# Mutating a minibinder against peptidyl-tRNA hydrolase

The target is peptidyl-tRNA hydrolase, an enzyme that frees tRNA from unfinished peptides.

Target sequence: MKQVIVMRADLNMGRGKIAAQACHGSLGSFKKADIRKIKEWEFEGEKKVVLKANSLQELFEIFELVKAADLPNYLVRDAGHTEIPSSTVTCLGIGPDDDEKIDKITQDLKLLK

The starting binder has 75 residues and two helices: SKHLSKKDKKIIKALEKKIRKLEEQMMKVIVKIRKTSKNRSKNNLKYRKYLYKRLSSLVSQIESLEGQIQAIRSA

Predicted starting complex, target first:
């Protein structure tokens, strides 16, 4: 069991913002996951892998595949101010779910260094 | 850190609505690109070239609107 966060590396976000956006992706995706897979993932240590996408297009191509595979997911937008909805897509949370199912979609993406 | 006027907030909200509609269109185009990947006919390859051109146009429009929002927030 693992969770993957795909970050928009082309946005040049600072380290603190990357961390906060990744937290939104992790929590949002977790809330959609199967409870039995969540429990297994928690028992195994809540493994998270942070990968990068180099464009909005690349992120949306991954998002389409994740939805087509019926994987738990959450598309994160920059929150902005509370009175104005965010428009900028910053990352995608995926899982927790089976490593093999997630790897088929994300295996060619590079780690966010 | 800049205070946004009531007029600026309204403009930004309208721009964000446009972005969401463009993202919906972009997702539909991406689905069509995936669903047509195995058809090798000449007509389908021509259709796929159109789809990729449309995808590029949608991405450019979203980025332009994001730039307009950022300009308002930075002014």
């Amino acid at each position: 069991m693992k969770q993957v966060i795909v970050m928009r590396a082309d946005l040049n976000m600072g380290r603190g913002k990357i961390a906060a956006q990744a937290c939104h992706g992790s929590l949002g995706s977790f809330k959609k996951a199967d409870i039995r897979k969540i429990k297994e993932w928690e028992f195994e240590g809540e493994k998270k892998v942070v990968l990068k996408a180099n464009s909005l297009q690349e992120l949306f191509e991954i998002f389409e595949l994740v939805k087509a595979a019926d994987l738990p997911n959450y598309l994160v937008r920059d929150a902005g101010h509370t009175e104005i909805p965010s428009s900028t897509v910053t990352c995608l949370g995926i899982g927790p779910d089976d490593d093999e199912k997630i790897d088929k979609i994300t295996q060619d993406l590079k780690l966010l260094k | 850190s800049k205070h946004l006027s009531k007029k600026d907030k309204k403009i930004i909200k309208a721009l964000e609505k446009k972005i969401r509609k463009l993202e919906e269109q972009m997702m539909k185009v991406i689905v069509k690109i995936r669903k047509t990947s195995k058809n090798r006919s000449k007509n389908n390859l021509k259709y796929r070239k159109y789809l990729y051109k449309r995808l590029s146009s949608l991405v450019s429009q979203i980025e332009s609107l994001e730039g307009q929002i950022q300009a308002i927030r930075s002014a």

The site on the target includes a helical face running from Leu56 to Ala68, a strand bearing Arg77, and a loop from Gly80 to Val89. All structures and binding outcomes here come from computation, not measurement. Each mutant is made from the best design so far, called the baseline, and compared with it.

## 1. R34K

Arg34, on the binder's first helix, forms a salt bridge with the target's Glu64. Set against the baseline, the R34K mutant is predicted to be a far weaker binder. It cannot be placed reliably on the target. Lysine keeps the charge, so arginine's longer reach and broad hydrogen-bonding tip may be what matter.

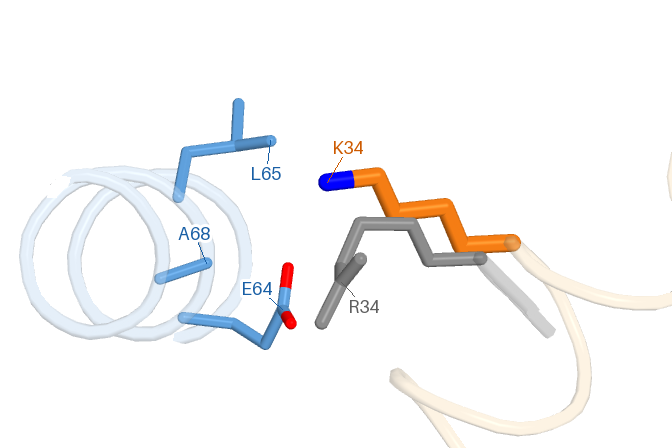
R34K near target Glu64, Leu65 and Ala68, with the old side chain gray, the new one orange and target residues blue. Here and below, any dashes link polar atoms that lie close in one sampled model; the text goes by what most predictions agree on, which may be fewer bonds.

## 2. E66A

Glu66, on the binder's second helix, only grazes the target's Ser87 and Thr88. E66A is predicted to improve binding, and becomes the baseline. Alanine merely brushes target Pro85 and Ser86, so the gain may come from removing a charge that has no partner at the interface.

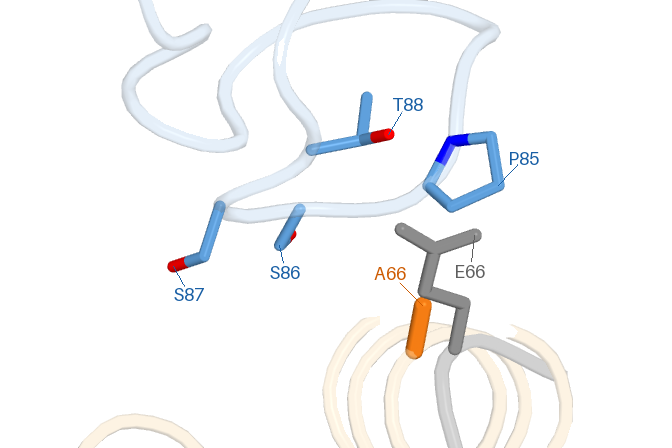
E66A beside the target loop from Pro85 to Thr88.

## 3. I69H+Q70V

The binder's Ile69 rests on target Ser86, and its Gln70 on target Pro85. With I69H+Q70V, the predicted outcome is a large decline in binding. Val70 still meets Pro85, but His69 makes no lasting contact. Lost nonpolar packing or valine's poor fit in helices could be responsible; the pair does not separate them.

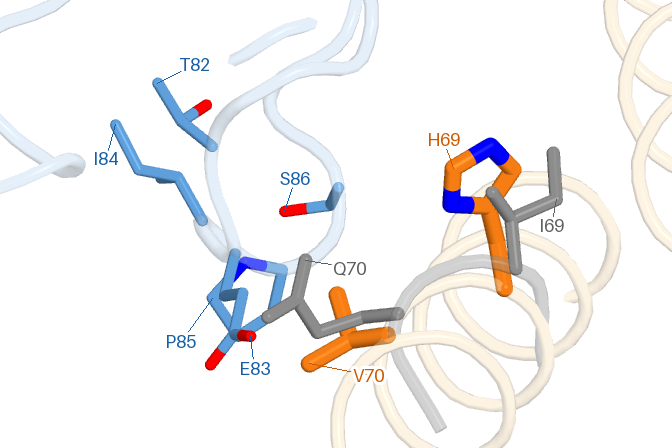
I69H+Q70V beside the target loop from Thr82 to Ser86.

## 4. E23R+L55T

The binder's Glu23 lies against target Phe60 and forms a salt bridge with Arg77, while its Leu55 touches target Gln57. When E23R+L55T is introduced, the modelled complex is much weaker. The binder sits differently, with Arg23 near the target's Lys67, also positive, and Thr55 hydrogen-bonded to Gln57. Charge reversal is a plausible cause, though it is not tested alone.

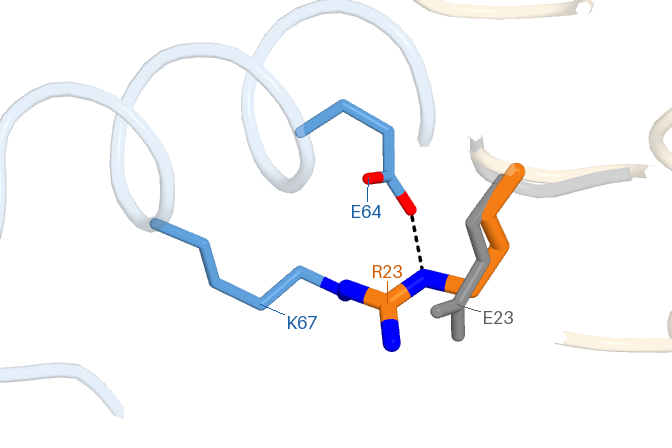
E23R near target Glu64 and Lys67, with the old binder laid onto the new pose.

## 5. R20E+M26Y

The binder's Arg20 sits against the like-charged target Arg77, and its Met26 covers target Leu56 and Phe60. The sequence containing R20E+M26Y is predicted to bind far more loosely. No dependable arrangement emerges, so contacts cannot explain the result. Glutamate ought to suit Arg77, which casts some suspicion on the bulky tyrosine.

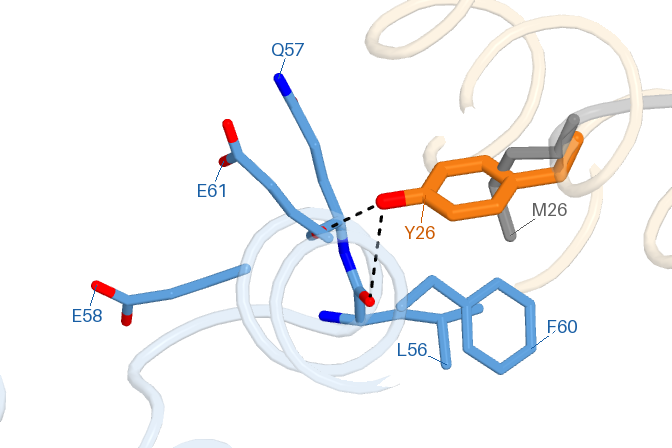
M26Y near target Leu56, Gln57, Phe60 and Glu61.

## 6. L45R+R73E

The binder's Leu45 has no regular partner, while its Arg73 touches target Gly80 and hydrogen-bonds to Ser86. When L45R+R73E is introduced, predicted binding improves, and both mutations are kept.

Arg45 stays free of the target, and Glu73 hydrogen-bonds to both the backbone and side chain of Ser86. The binder's Glu16 also gains a hydrogen bond to Ser86, and its Ile69 now meets target Pro85. A better fit around the loop may explain the gain, but neither mutation can be credited alone.

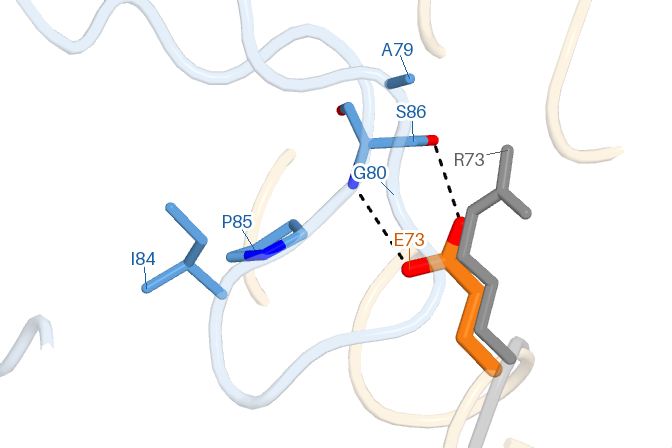
R73E near target Gly80, Pro85 and Ser86.

## 7. E16P+E73M

The binder's Glu16 and Glu73 both hydrogen-bond to target Ser86, and Glu16 also touches Ser87. The E16P+E73M mutant is computed to be a much weaker binder than the baseline. The binder shifts, both new residues only skim the loop, and its Ile69 and Gln70 leave target Pro85. Beyond the lost hydrogen bonds, proline may distort the first helix.

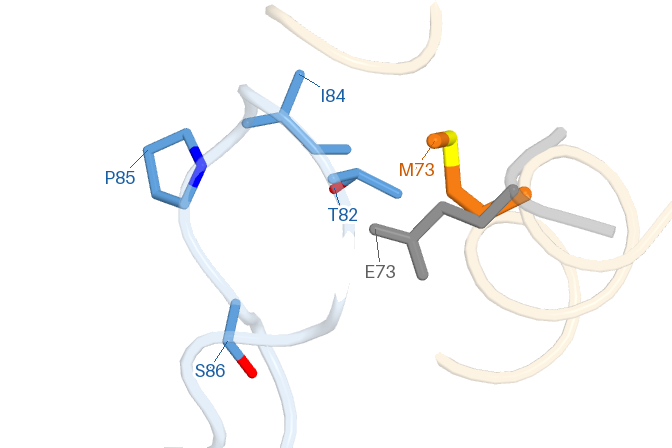
E73M near target Thr82, Ile84, Pro85 and Ser86.

## 8. K53A

Lys53, on the binder's second helix, makes no persistent contact with the target. K53A is expected to make essentially no difference to binding, and is not kept. Alanine finds no partner either, suggesting that this position lies outside the interface.

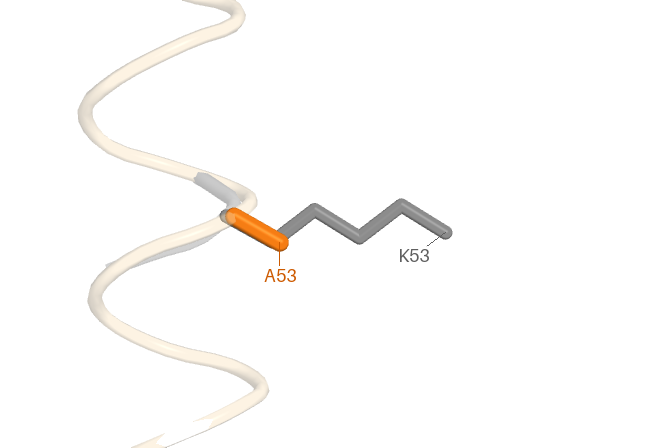
K53A, with no target residue close enough to draw.

## 9. E23Y+I69V

The binder's Glu23 touches target Phe60 and pairs with Arg77, while its Ile69 leans on target Pro85. The change to E23Y+I69V brings a steep decline in predicted binding.

Tyr23 contacts target Leu56, Phe60 and Val89 and hydrogen-bonds to the Ser87 backbone, while Val69 touches Pro85 and Ser86. However, the salt bridge is gone, and the binder's Arg20 no longer rests on Arg77. The added contacts may be a poor exchange for that charge pair, although I69V could contribute.

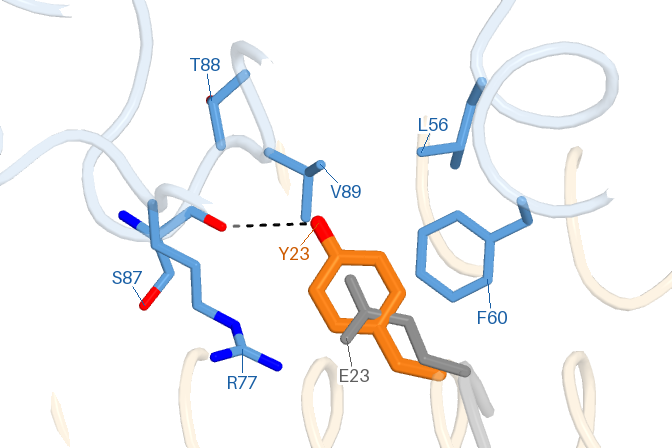
E23Y among target Leu56, Phe60, Arg77, Ser87 and Val89.

## 10. V31A

Val31, on the binder's first helix, touches target Glu64. With V31A, the modelled complex is tighter, and this mutant becomes the baseline. Alanine keeps the same partner, so contacts do not explain the gain. Its stronger preference for helices might.

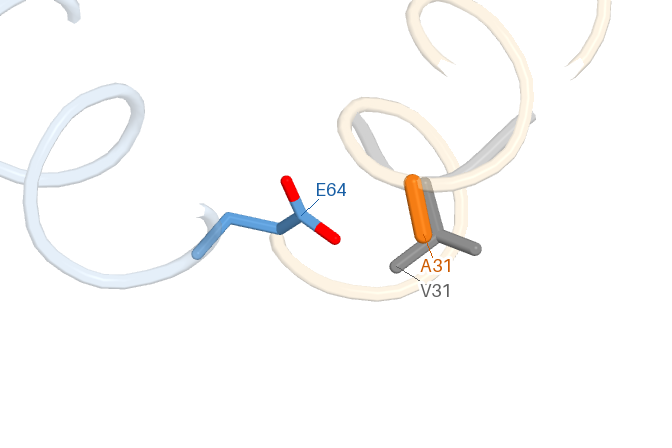
V31A beside target Glu64.

## 11. Q70W

The binder's Gln70 hydrogen-bonds to the backbone of target Glu83 and lies against Pro85. The sequence containing Q70W is predicted to bind about as tightly as the baseline, so glutamine stays. Tryptophan spreads over target Glu83, Ile84 and Pro85 without that hydrogen bond, and the binder's Arg20 loses one to target Ser87. Broader packing may offset these losses.

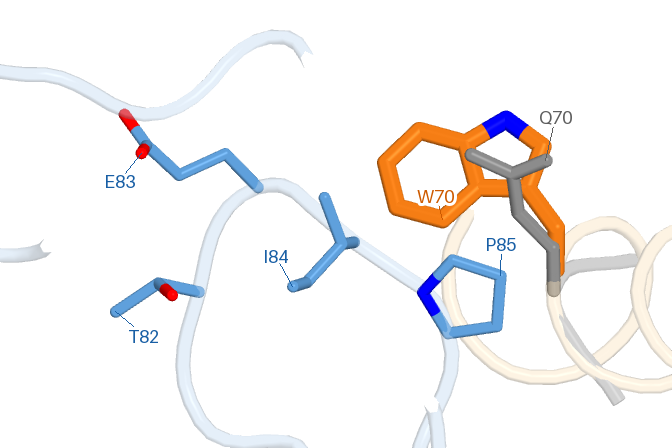
Q70W beside the target loop from Thr82 to Pro85.

## 12. I30L+A66L

The binder's Ile30 sits among target Phe60, Glu61 and Glu64, while its Ala66 scarcely reaches target Pro85. When I30L+A66L enters the baseline, predicted binding improves, and both mutations are carried forward.

Leu30 keeps the same partners, and Leu66 now rests on Pro85. The binder's Glu16 gains a hydrogen bond to target Ser87, and its Arg34 reaches target Ala68. Meanwhile, binder Arg20, Met26 and Ala31 lose their links to Ser87, Leu56 and Glu64, respectively. Leu66 may fill a gap beside the proline ring, but Leu30 could also contribute.

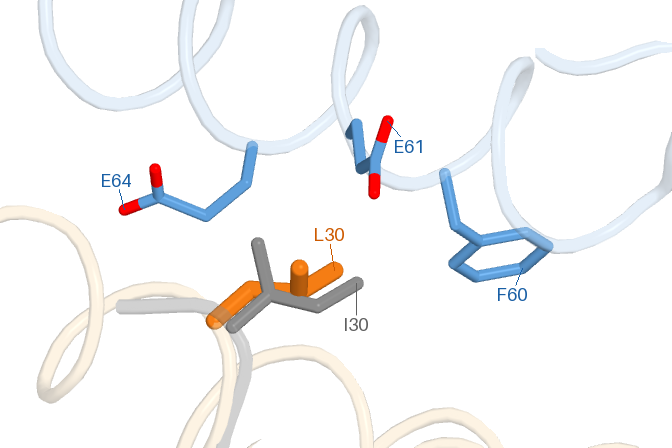
I30L against target Phe60, Glu61 and Glu64.

## 13. M26L+E73S

The binder's Met26 touches target Phe60, and its Glu73 hydrogen-bonds to target Ser86. The M26L+E73S mutant is predicted to be a roughly equivalent binder, and is not adopted. Leu26 keeps the Phe60 contact, while Ser73 has no steady partner. Unless leucine compensates, the Glu73 hydrogen bonds seem to matter less than their appearance suggests.

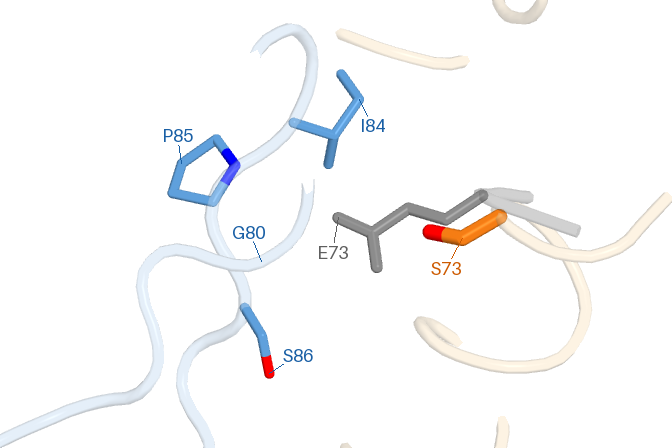
E73S near target Gly80, Ile84, Pro85 and Ser86.

## 14. M27G

The binder's Met27 nestles among target Phe60, Phe63, Glu64 and Lys67. M27G is predicted to impair binding severely. Glycine only grazes Glu64. Although the binder's Met26 regains target Leu56, its Arg34 loses the Glu64 salt bridge and its Glu16 loses the hydrogen bond to Ser87. Glycine probably both uncovers a hydrophobic patch and loosens the helix.

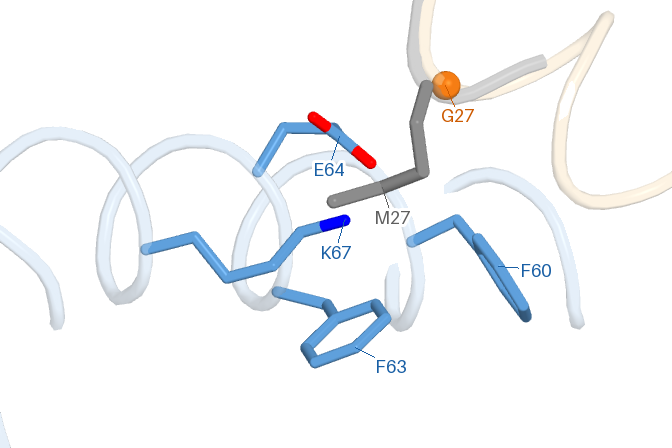
M27G facing target Phe60, Phe63, Glu64 and Lys67.

## 15. R20Y

The binder's Arg20 still lies against the positive target Arg77. For R20Y, the predicted outcome is no appreciable change in binding, and the baseline stands. Tyrosine touches Arg77 and Ser87 and hydrogen-bonds to the latter. These contacts look favorable yet bring no clear gain, so the like charges may have cost little.

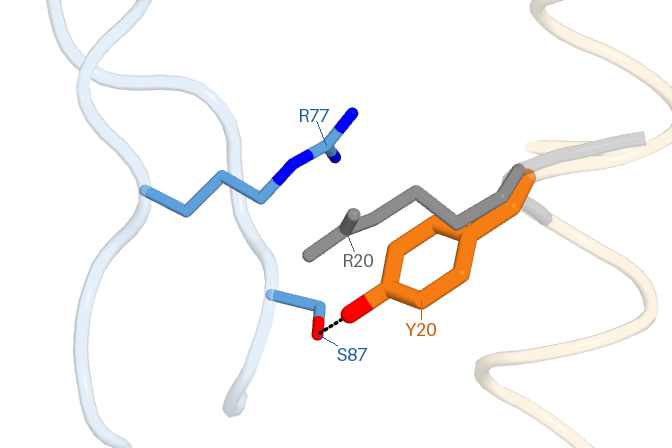
R20Y beside target Arg77 and Ser87.

## 16. S1N+E23Y

Ser1, at the binder's tip, brushes target Gly80, while its Glu23 engages target Phe60 and Arg77. When S1N+E23Y is introduced, the modelled complex is far weaker.

Asn1 only skims target His81 and Thr82. Tyr23 contacts target Leu56, Phe60, Arg77 and Val89 and hydrogen-bonds to the backbone of Ser87 and Val89. The binder's Met26 gains target Leu56 and Gln57, but its Glu16 loses the Ser87 hydrogen bond and its Arg34 leaves Ala68. Every mutant replacing Glu23 fares badly, which points to the lost salt bridge, though each carries a second mutation.

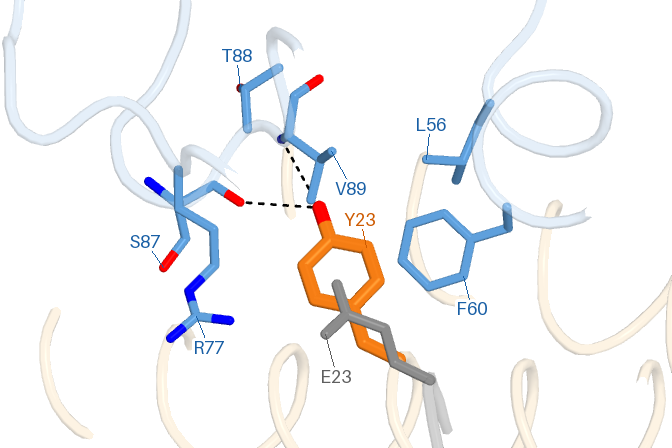
E23Y surrounded by target Leu56, Phe60, Arg77, Ser87 and Val89.

## The best design and what the target wants

The best design combines E66L, L45R, R73E, V31A and I30L. It comes from mutant 12 and is predicted to bind far better than the start, with a confidently modelled interface.

Final sequence: SKHLSKKDKKIIKALEKKIRKLEEQMMKVLAKIRKTSKNRSKNNRKYRKYLYKRLSSLVSQIESLLGQIQAIESA

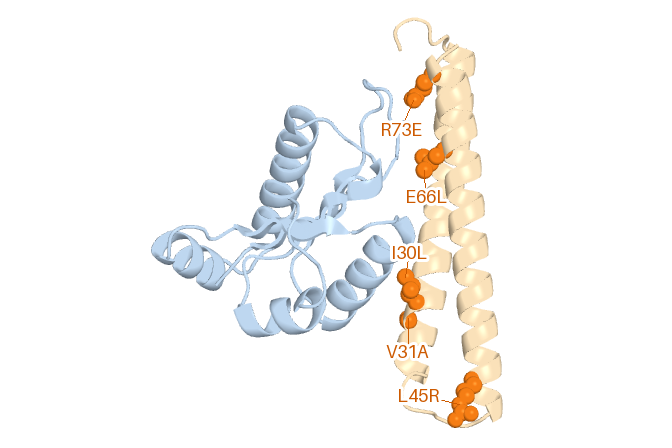
The whole final complex, with the target pale blue, the binder pale orange and side chains that differ from the start as orange spheres.

On the binder's first helix, the predictions favor a nonpolar center flanked by salt bridges. Met26, Met27 and Leu30 cover target Phe60, while glutamate at 23 pairs with target Arg77 and arginine at 34 with target Glu64. Alanine suits position 31, and leucine appears tolerated at 26.

On the second helix, they favor an uncharged, nonpolar residue at 66, with Leu66 and Ile69 against target Pro85. The binder's Leu55, Val59 and Ile62 cover target Gln57 and Leu56, though none is tested alone. Binder Glu16, Gln70 and Glu73 hydrogen-bond to the target loop, but positions 70 and 73, like 20, accept some substitution.

The predictions argue against lysine at binder position 34, glycine at 27 and, less directly, proline at 16 or giving up the acid at 23, even for a residue that touches more of the target.